Mutations in a 66-residue minibinder against the DNA polymerase beta-like region of Methanospirillum hungatei

The target is the DNA polymerase, beta-like region, from Methanospirillum hungatei; the sequence may be one domain of it.

Target sequence: MYVKNIQEIPLNNSRIKDAIERYLTLIRKKYEDRIEEFILYGSVARSENNEKSDVNLLTIGTDDSCEVEFDIIGLSFDVFMETGIDISPKYRSRKQFDEYCSFSFLQNVIHDGVRIA

Starting minibinder: MNISERRQLLLRFFKYFKGEIKDVTPKQMMKMSYEQLREVAEKVVGKINVEEQPEKVQEMIKKIFN

A model of the two together, with the target as the first chain:
């Protein structure tokens, strides 16, 4: 599934959508056009979440640097402090994603995921 | 929590307390094992007043060290 707007995701919980939107805004503010897309995956994307479920988000960008991953971990904690919604971030460069997308983890992410441009 | 989830909590801890960690760079942290990260976190906890931290930070610390 592909959406251009996080609010179009088929989730009943507006607090989760608002937290994701805040998180994406913070990342795009820092990295702008170096971010290509996000993929919401796991139980939230499958609508199988409970109140203890993490919100799993993969960020795909152009940078190969591990510093991006470290930054998004910090931003996810900022969102948790603000909203109480716990976003579990992962990062892959576009090159890494394309190289490993046939492996089981990323295949599950693609199969279940909601892709956000 | 599995090891990957515990490692992510430790990285959040380091990002939050970055002012207390001056001899380990973000690049080094991303290469460190869970055990190595935990050892650095123990030293940082010894330098801070845990009871003065926000409740969510105190909960994070408990999850890391329980």
């Amino acid at each position: 599934m592909y959406v251009k707007n996080i609010q179009e995701i088929p989730l009943n919980n507006s607090r989760i959508k608002d937290a994701i939107e805040r998180y994406l805004t913070l990342i795009r503010k820092k990295y702008e056009d170096r971010i290509e897309e996000f993929i919401l995956y796991g139980s939230v994307a499958r609508s199988e979440n409970n109140e203890k479920s993490d919100v799993n988000l993969l960020t795909i960008g152009t940078d190969d640097s591990c510093e991006v991953e470290f930054d998004i971990i910090g931003l996810s904690f900022d969102v948790f402090m603000e909203t109480g919604i716990d976003i579990s971030p992962k990062y892959r460069s576009r090159k890494q994603f394309d190289e490993y997308c046939s492996f089981s983890f990323l295949q599950n992410v693609i199969h279940d995921g909601v892709r956000i441009a | 929590m599995n090891i990957s989830e515990r490692r992510q909590l430790l990285l959040r801890f380091f990002k939050y307390f970055k002012g207390e960690i001056k001899d380990v760079t973000p690049k080094q942290m991303m290469k460190m094992s869970y055990e190595q990260l935990r050892e650095v976190a123990e030293k940082v906890v010894g330098k801070i007043n845990v009871e003065e931290q926000p409740e969510k930070v105190q909960e994070m610390i408990k999850k890391i060290f329980n």

The structures and binding effects described here are all computational inferences, not observations.

1. In the presence of Arg12 to Phe, Met29 to Leu and Lys56 to Gly, binding to the target appeared diminished in the prediction, so the starting design remained the running best. In that design, the binder's Arg12, on helix 1, packed on the target's Ile73 and Phe77, hydrogen-bonded to Ser76 and to the backbone of Ile87, and formed a salt bridge with Asp86. Met29, on helix 2, packed on the target's Phe70, and Lys56, on helix 4, on Phe80 and Met81. The mutant's own pose was too uncertain to show what replaced these contacts. Phe12 carries no charge, so it could not have kept the salt bridge, which may have contributed to the loss.

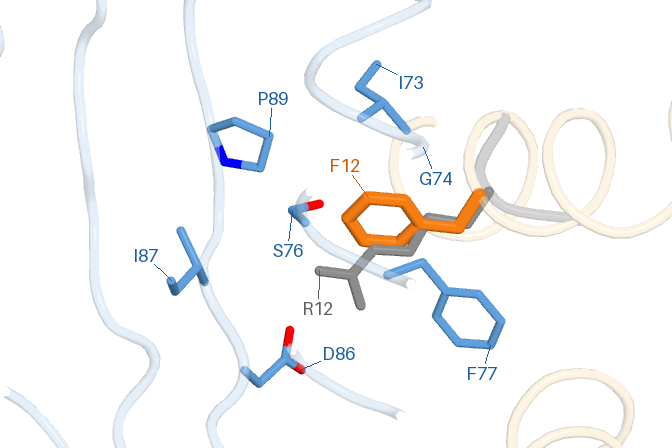
Arg12 to Phe, with the old side chain in gray, the new one in orange and target residues including Ile73, Phe77 and Asp86 in blue; the mutant is laid onto the earlier pose. Throughout, dashed lines are the polar contacts of just the one model drawn; the text follows the consensus of the predictions, so the two can differ.

2. With Arg7 to Glu and Lys15 to Tyr introduced, the predicted verdict for binding was a large improvement, and both mutations were carried forward. Both residues are on helix 1. Position 7 had no steady contact with the target before or after. Lys15 had packed on the target's Phe70 and Gly74 and formed a salt bridge with Asp71. Tyr15 kept the packing, gave up the salt bridge, and added packing on Asp78 and a hydrogen bond to it. The binder's Phe14 also came to pack on Phe70. An aromatic side chain with a polar hydroxyl plausibly suits a surface that offers both Phe70 and Asp78, though the two mutations were not separated.

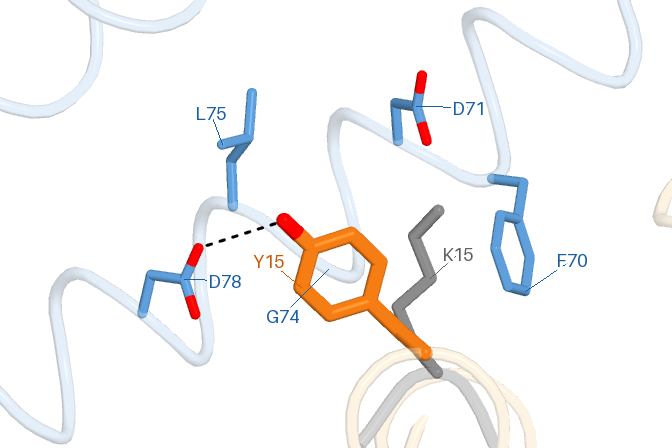
Lys15 to Tyr, shown with the target's Phe70, Asp71, Gly74, Leu75 and Asp78.

3. According to the prediction, the mutant with Asn2 to Glu, Arg12 to Tyr and Met30 to Phe bound the target far worse than the running best, which was kept. Asn2, in the loop before helix 1, had hydrogen-bonded to the target's Lys90. Arg12 had its contacts with Ile73, Ser76, Phe77, Asp86 and Ile87, while Met30, on helix 2, packed on Cys66, Glu69 and Phe70. No reliable pose emerged, so the new contacts are unknown. Tyr12 is polar but lacks arginine's positive charge, and the missing partner for Asp86 may have mattered. The shares of the three mutations cannot be told apart.

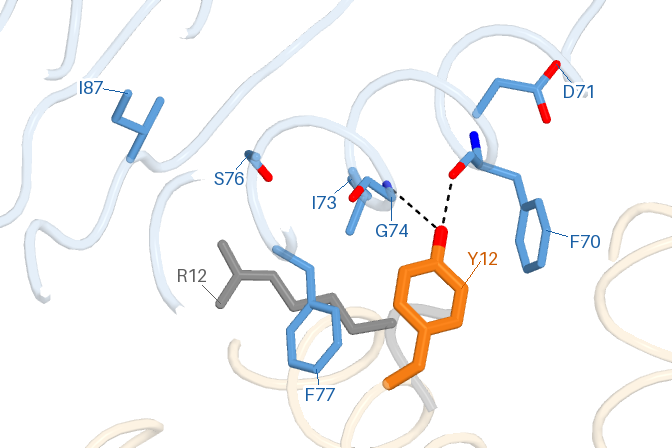
Arg12 to Tyr, shown with target residues including Ile73, Ser76, Phe77 and Ile87.

4. In the presence of Ile3 to Leu, Arg12 to Leu and Tyr15 to Gln, predicted binding to the target appeared greatly diminished, and the running best was unchanged. Ile3, in the loop before helix 1, had packed on the target's Glu69. Arg12 had held Ser76, Asp86 and Ile87 through polar contacts, and Tyr15 had packed on Phe70, Gly74 and Asp78. The mutant's placement on the target was unresolved. Gln15 is polar but not aromatic, so it was probably a poorer match for Phe70. Leu12 removed the arginine charge at the same time, and the two effects remain entangled.

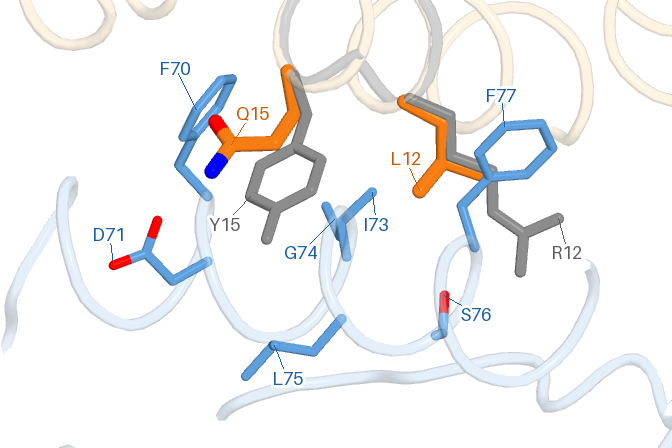
Tyr15 to Gln and Arg12 to Leu, shown with target residues including Phe70, Gly74, Ser76 and Phe77; the mutant is laid onto the earlier pose.

5. With Asn2 to Lys and Met60 to Leu introduced, the predicted verdict for binding was a large impairment, and neither mutation was kept. This time the pose was clear. Lys2 had no steady contact with the target, so Asn2's hydrogen bond to Lys90 was gone. Leu60, on helix 4, still packed on Phe77, as Met60 had. Elsewhere, the binder's Gln8 lost its packing on Pro89, Arg12 its packing on Ile73, and Phe14 its packing on Phe70. Lys2 brought a positive charge towards the target's positive Lys90, which may have been unfavorable, although Glu2 had also come with a loss in the third mutant.

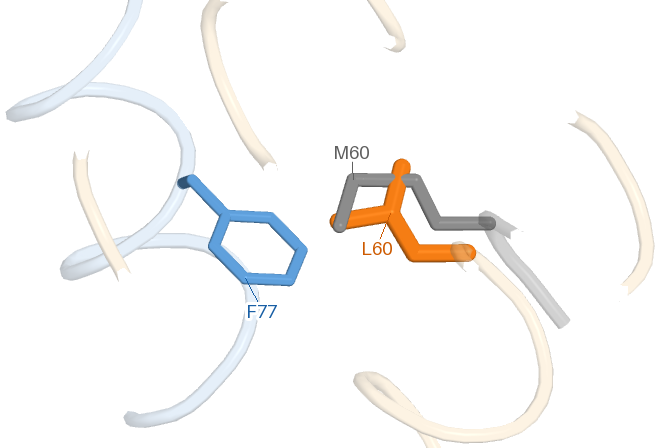
Met60 to Leu, shown with the target's Phe77.

6. According to the prediction, the mutant with Arg12 to Leu and Tyr15 to Phe bound the target far worse than the running best, which stood. The binder settled into a different pose. Leu12 packed on the target's Phe77 alone, without the polar contacts that Arg12 had made with Ser76, Asp86 and Ile87. Phe15 packed on Phe77 and Phe80 in place of the Phe70, Gly74 and Asp78 surface used by Tyr15. Losing the charged and polar groups may have left little to hold the original arrangement, but the pair does not show which mutation shifted the pose.

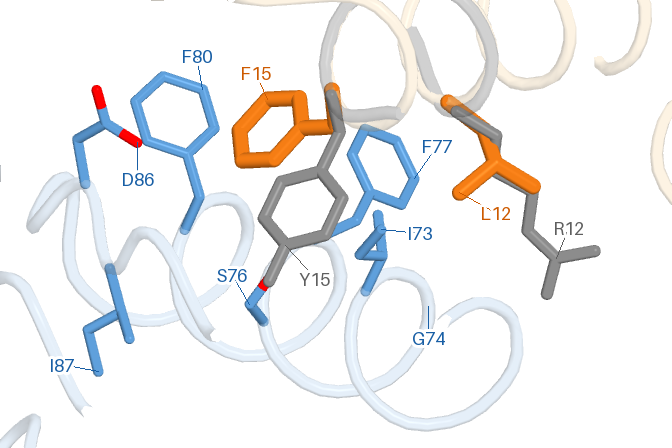
Tyr15 to Phe and Arg12 to Leu, shown with target residues including Phe77, Phe80 and Asp86; the old binder is laid onto the new pose.

7. In the presence of Leu11 to Val, Phe14 to Leu and Pro26 to Met, predicted binding to the target appeared diminished, and the running best was retained. Val11, on helix 1, still packed on the target's Phe70 and Ile73, and Met26, on helix 2, still packed on Phe70 as Pro26 had. Leu14 had no steady contact, whereas Phe14 had packed on Phe70. The binder's Ile3 gained a backbone hydrogen bond to Glu69 and packing on Phe70 and Ile73. Against that, Gln8 lost Pro89, and Tyr15 lost both its packing on Phe70 and its hydrogen bond to Asp78. The weakened aromatic contact with Phe70 may explain part of the result.

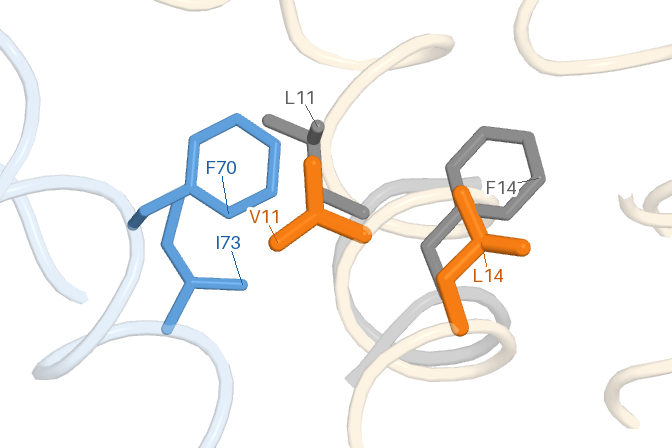
Leu11 to Val and Phe14 to Leu, shown with the target's Phe70 and Ile73.

8. With Arg12 to Leu, Tyr15 to Phe and Leu37 to Met introduced, the predicted verdict for binding was a large impairment, and the running best did not change. The first two mutations repeated the sixth mutant. Leu37, on helix 3, had no steady contact with the target, so its replacement offered no obvious route to a better interface. This time the pose could not be trusted, and the fate of positions 12 and 15 is unclear. As before, an uncharged Leu12 could not pair with the target's Asp86, which is a plausible weakness.

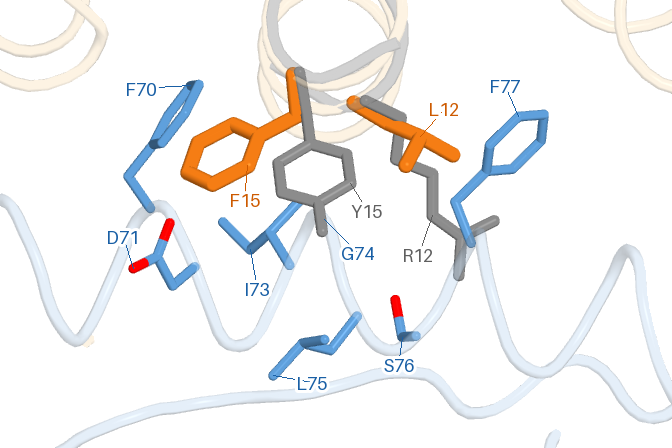
Tyr15 to Phe and Arg12 to Leu, shown with target residues including Phe70, Gly74, Ser76 and Phe77; the mutant is laid onto the earlier pose.

9. According to the prediction, the mutant with Leu11 to Ala and Lys56 to Ala bound the target far worse than the running best, and both mutations were dropped. Leu11 had packed on the target's Phe70 and Ile73, and Lys56 on Phe80 and Met81, at separate parts of the site. The prediction gave no dependable view of the new contacts. Alanine is much smaller than either original residue, so lost packing is a reasonable inference at both positions, with no way to divide the loss between them.

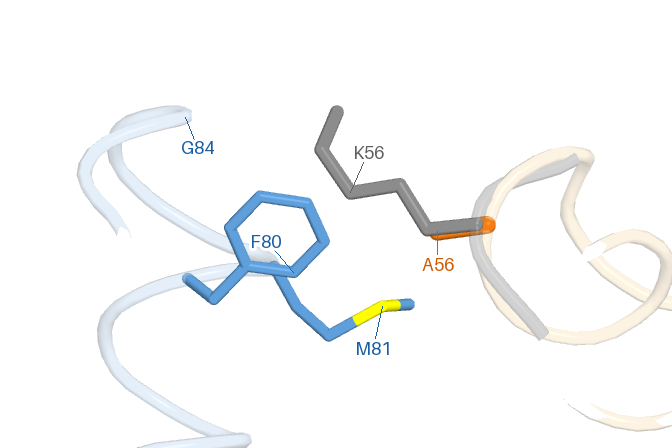
Lys56 to Ala, shown with the target's Phe80, Met81 and Gly84.

10. In the presence of Arg12 to Ile, Lys27 to Ala and Lys56 to Glu, predicted binding to the target appeared greatly diminished, and the running best was kept. Arg12 and Lys56 had the contacts already described, while Lys27, on helix 2, made only a marginal contact with the target's Cys66. The mutant had no trustworthy pose. Ile12 is hydrophobic and might still suit Ile73 and Phe77, but it has no charge for Asp86, a likely cost. The contributions of Ala27 and Glu56 cannot be separated from it.

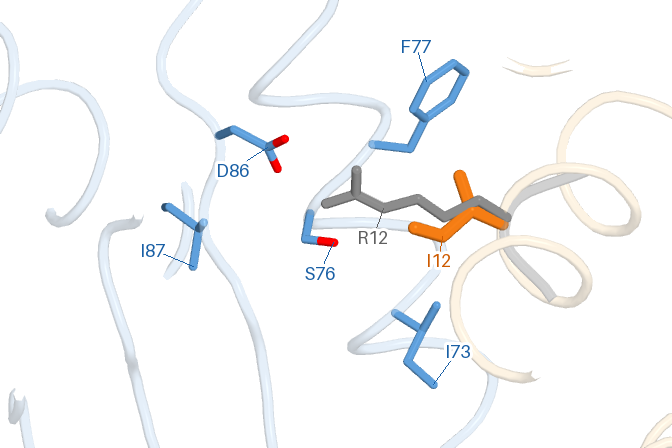
Arg12 to Ile, shown with the target's Ile73, Ser76, Phe77, Asp86 and Ile87; the mutant is laid onto the earlier pose.

11. With Arg12 to Val, Lys27 to Glu and Met60 to Ile introduced, the predicted verdict for binding was a large impairment, and nothing was carried forward. Arg12 had joined the target's hydrophobic Ile73 and Phe77 to its polar Ser76 and acidic Asp86. Lys27 had only grazed Cys66, and Met60 had packed on Phe77. The new contacts could not be determined. Val12 is smaller than arginine and uncharged, so it probably served this mixed surface less well. Whether Ile60 also hurt is unresolved.

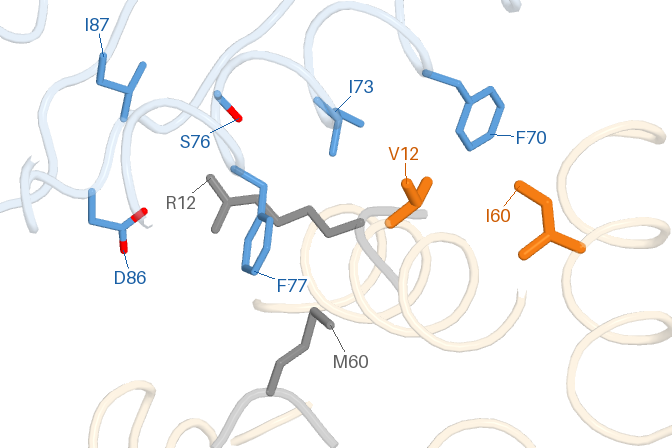
Arg12 to Val and Met60 to Ile, shown with target residues including Ile73, Phe77 and Asp86.

12. According to the prediction, the mutant with Arg12 to Phe and Met29 to Ile bound the target far worse than the running best, which remained in place. Phe12 had already accompanied a loss in the first mutant, there beside Leu29 and Gly56. Here Lys56 was intact, so a change at position 56 was not needed for a poor result. Met29 had packed on the target's Phe70; what Ile29 did is unknown, because the pose was unreliable. Phe12 could offer aromatic packing to Phe77 but no charge to Asp86, and that may have been the weaker bargain.

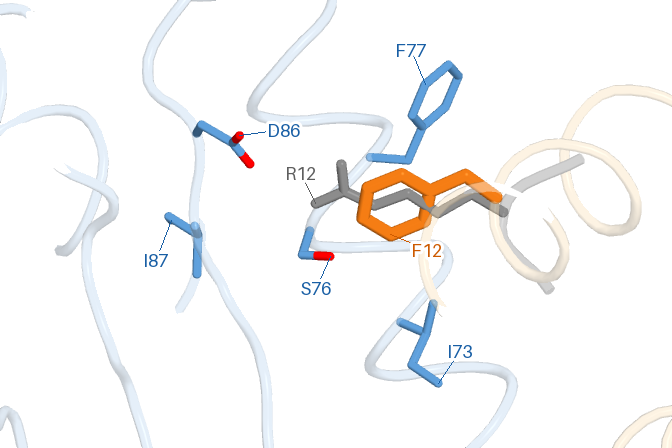
Arg12 to Phe, shown with the target's Ile73, Ser76, Phe77, Asp86 and Ile87.

13. In the presence of Lys27 to Arg, Met29 to Ile and Lys56 to Tyr, predicted binding to the target appeared greatly diminished, and the running best was unchanged. Arg12 was untouched here, so its replacement was not required for a large loss. Arg27 preserved the positive charge near the target's Cys66, Ile29 replaced a methionine that packed on Phe70, and Tyr56 replaced a lysine that packed on Phe80 and Met81. An aromatic residue might have been expected to suit Phe80. The known contacts do not explain the result, and the mutant's pose was too uncertain to help.

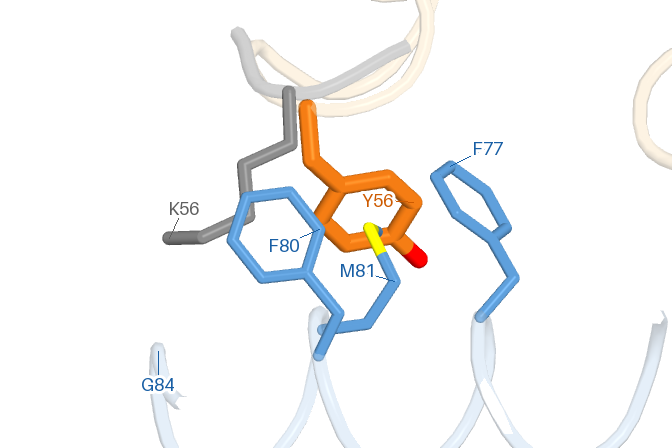
Lys56 to Tyr, shown with the target's Phe77, Phe80, Met81 and Gly84; the mutant is laid onto the earlier pose.

14. With Met1 to Gly, Leu11 to Tyr and Lys56 to Glu introduced, the predicted verdict for binding was a large impairment, and all three mutations were set aside. Met1, at the start of the chain, had made only slight contact with the target's Glu69 and Arg92. Leu11 had packed on Phe70 and Ile73, and Lys56 on Phe80 and Met81. No firm pose was available. Tyr11 is larger than leucine and may not have fitted the space between helix 1 and the target, but this remains untested on its own.

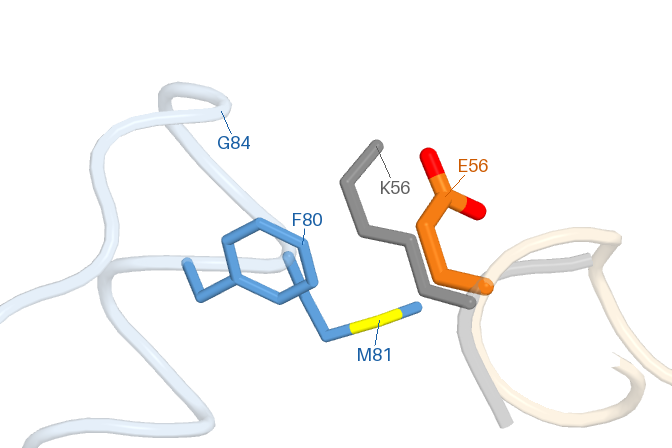
Lys56 to Glu, shown with the target's Phe80, Met81 and Gly84.

15. According to the prediction, the mutant with Arg12 to Met and Met30 to Ile bound the target far worse than the running best, which was retained. Met12 is long and flexible, and could in principle pack on the target's Ile73 and Phe77, but it cannot form a salt bridge with Asp86. That missing charge is again the simplest inference. Met30 had packed on Cys66, Glu69 and Phe70, and the effect of Ile30 there is unknown, since the pose was not resolved.

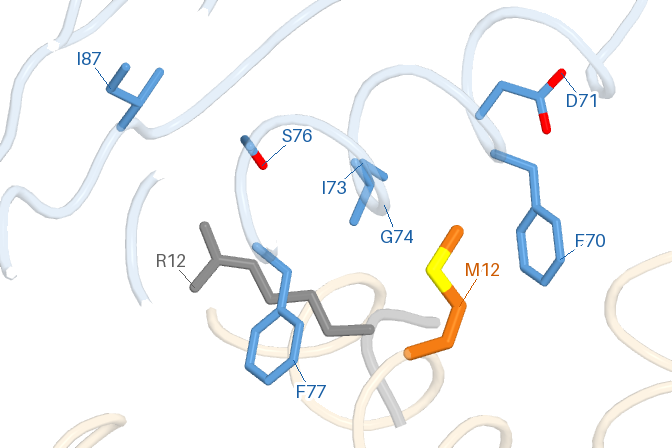
Arg12 to Met, shown with target residues including Ile73, Ser76, Phe77 and Ile87.

16. In the presence of Arg12 to Leu, Tyr15 to Asn and Lys27 to Val, predicted binding to the target appeared greatly diminished, and the running best stood. Tyr15 had packed on the target's Phe70, Gly74 and Asp78 and hydrogen-bonded to Asp78. Asn15 is polar but small and not aromatic, so it probably offered Phe70 much less. Leu12 again removed the charge facing Asp86, and Val27 replaced a lysine with little contact to lose. With no dependable pose, the three effects cannot be ranked.

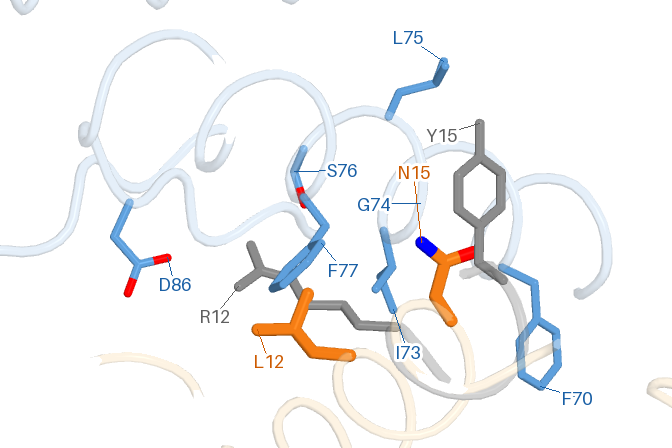
Arg12 to Leu and Tyr15 to Asn, shown with target residues including Phe70, Gly74, Phe77 and Asp86.

17. With Phe14 to Leu, Tyr16 to Arg and Met60 to Leu introduced, the predicted verdict for binding was a large improvement, and the mutant became the new running best. Leu14 made only light contact with the target's Phe70, on which Phe14 had packed. On the same helix, Tyr16 had packed on Phe77, whereas Arg16 packed on Met81. Leu60 kept Met60's packing on Phe77. Tyr15 lost its hydrogen bond to Asp78, and the binder's Pro54 and Val57 lost their packing on Met81. These contacts do not account for the gain. Leu14 and Leu60 had each appeared in a weaker mutant, so their effects seem to depend on their companions; Arg16 was new, but was not tested alone.

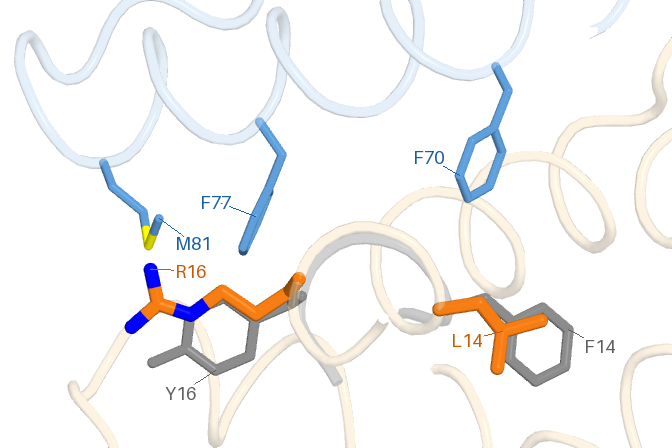
Tyr16 to Arg and Phe14 to Leu, shown with the target's Phe70, Phe77 and Met81.

The overall best was this last mutant, predicted to bind far better than the starting design. It carries Glu7, Leu14, Tyr15, Arg16 and Leu60.

Final minibinder: MNISEREQLLLRFLYRFKGEIKDVTPKQMMKMSYEQLREVAEKVVGKINVEEQPEKVQELIKKIFN

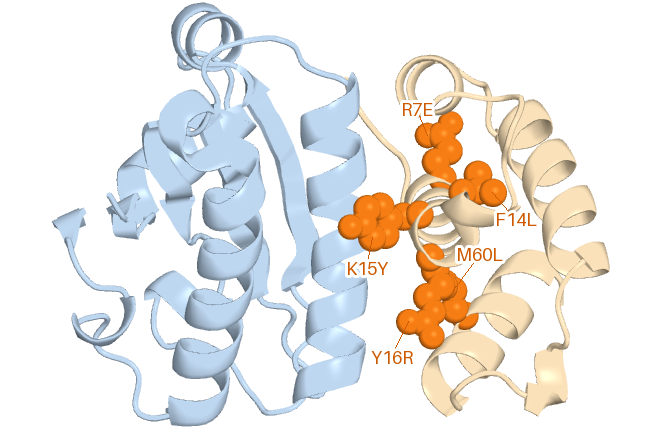
The whole final complex, with the target in pale blue, the binder in pale orange and the side chains that differ from the start as orange spheres.

What this target wants from a binder, as far as the predictions show, is a helix that joins hydrophobic packing to a few well-placed polar contacts. They favor arginine at position 12, where it packs on the target's Ile73 and Phe77 while reaching Ser76, Asp86 and the backbone of Ile87. Phe, Tyr, Leu, Ile, Val and Met there all accompanied losses, though always alongside other mutations.

At position 15 the predictions favor tyrosine against Phe70 and Gly74. Its hydrogen bond to Asp78 appears dispensable, since the final design lacks it. Gln, Asn and Phe fared poorly there, but only with Arg12 also replaced.

Leu11, Pro26, Met29 and Met30 supply hydrophobic side chains around Phe70, with Leu11 also reaching Ile73 and Met30 reaching Cys66. The predictions favor keeping Leu11, Met29 and Met30, while leaving each one's separate importance open. Met26 kept the contact of Pro26, albeit in a weaker mutant. Lys56, packed on Phe80 and Met81, is also best kept: Gly, Ala, Glu and Tyr all came with losses, never alone.

Leucine at positions 14 and 60 and arginine at 16 are favored as a set, not as proven single improvements. Asn2 is the safer choice near the basic Lys90 and Arg92, as both Lys and Glu accompanied losses. The main things to avoid are an uncharged residue at position 12 and a small one at position 11 or 56. Lys18, close to the target's like-charged Lys30, remains a possible weak point that no mutant tested.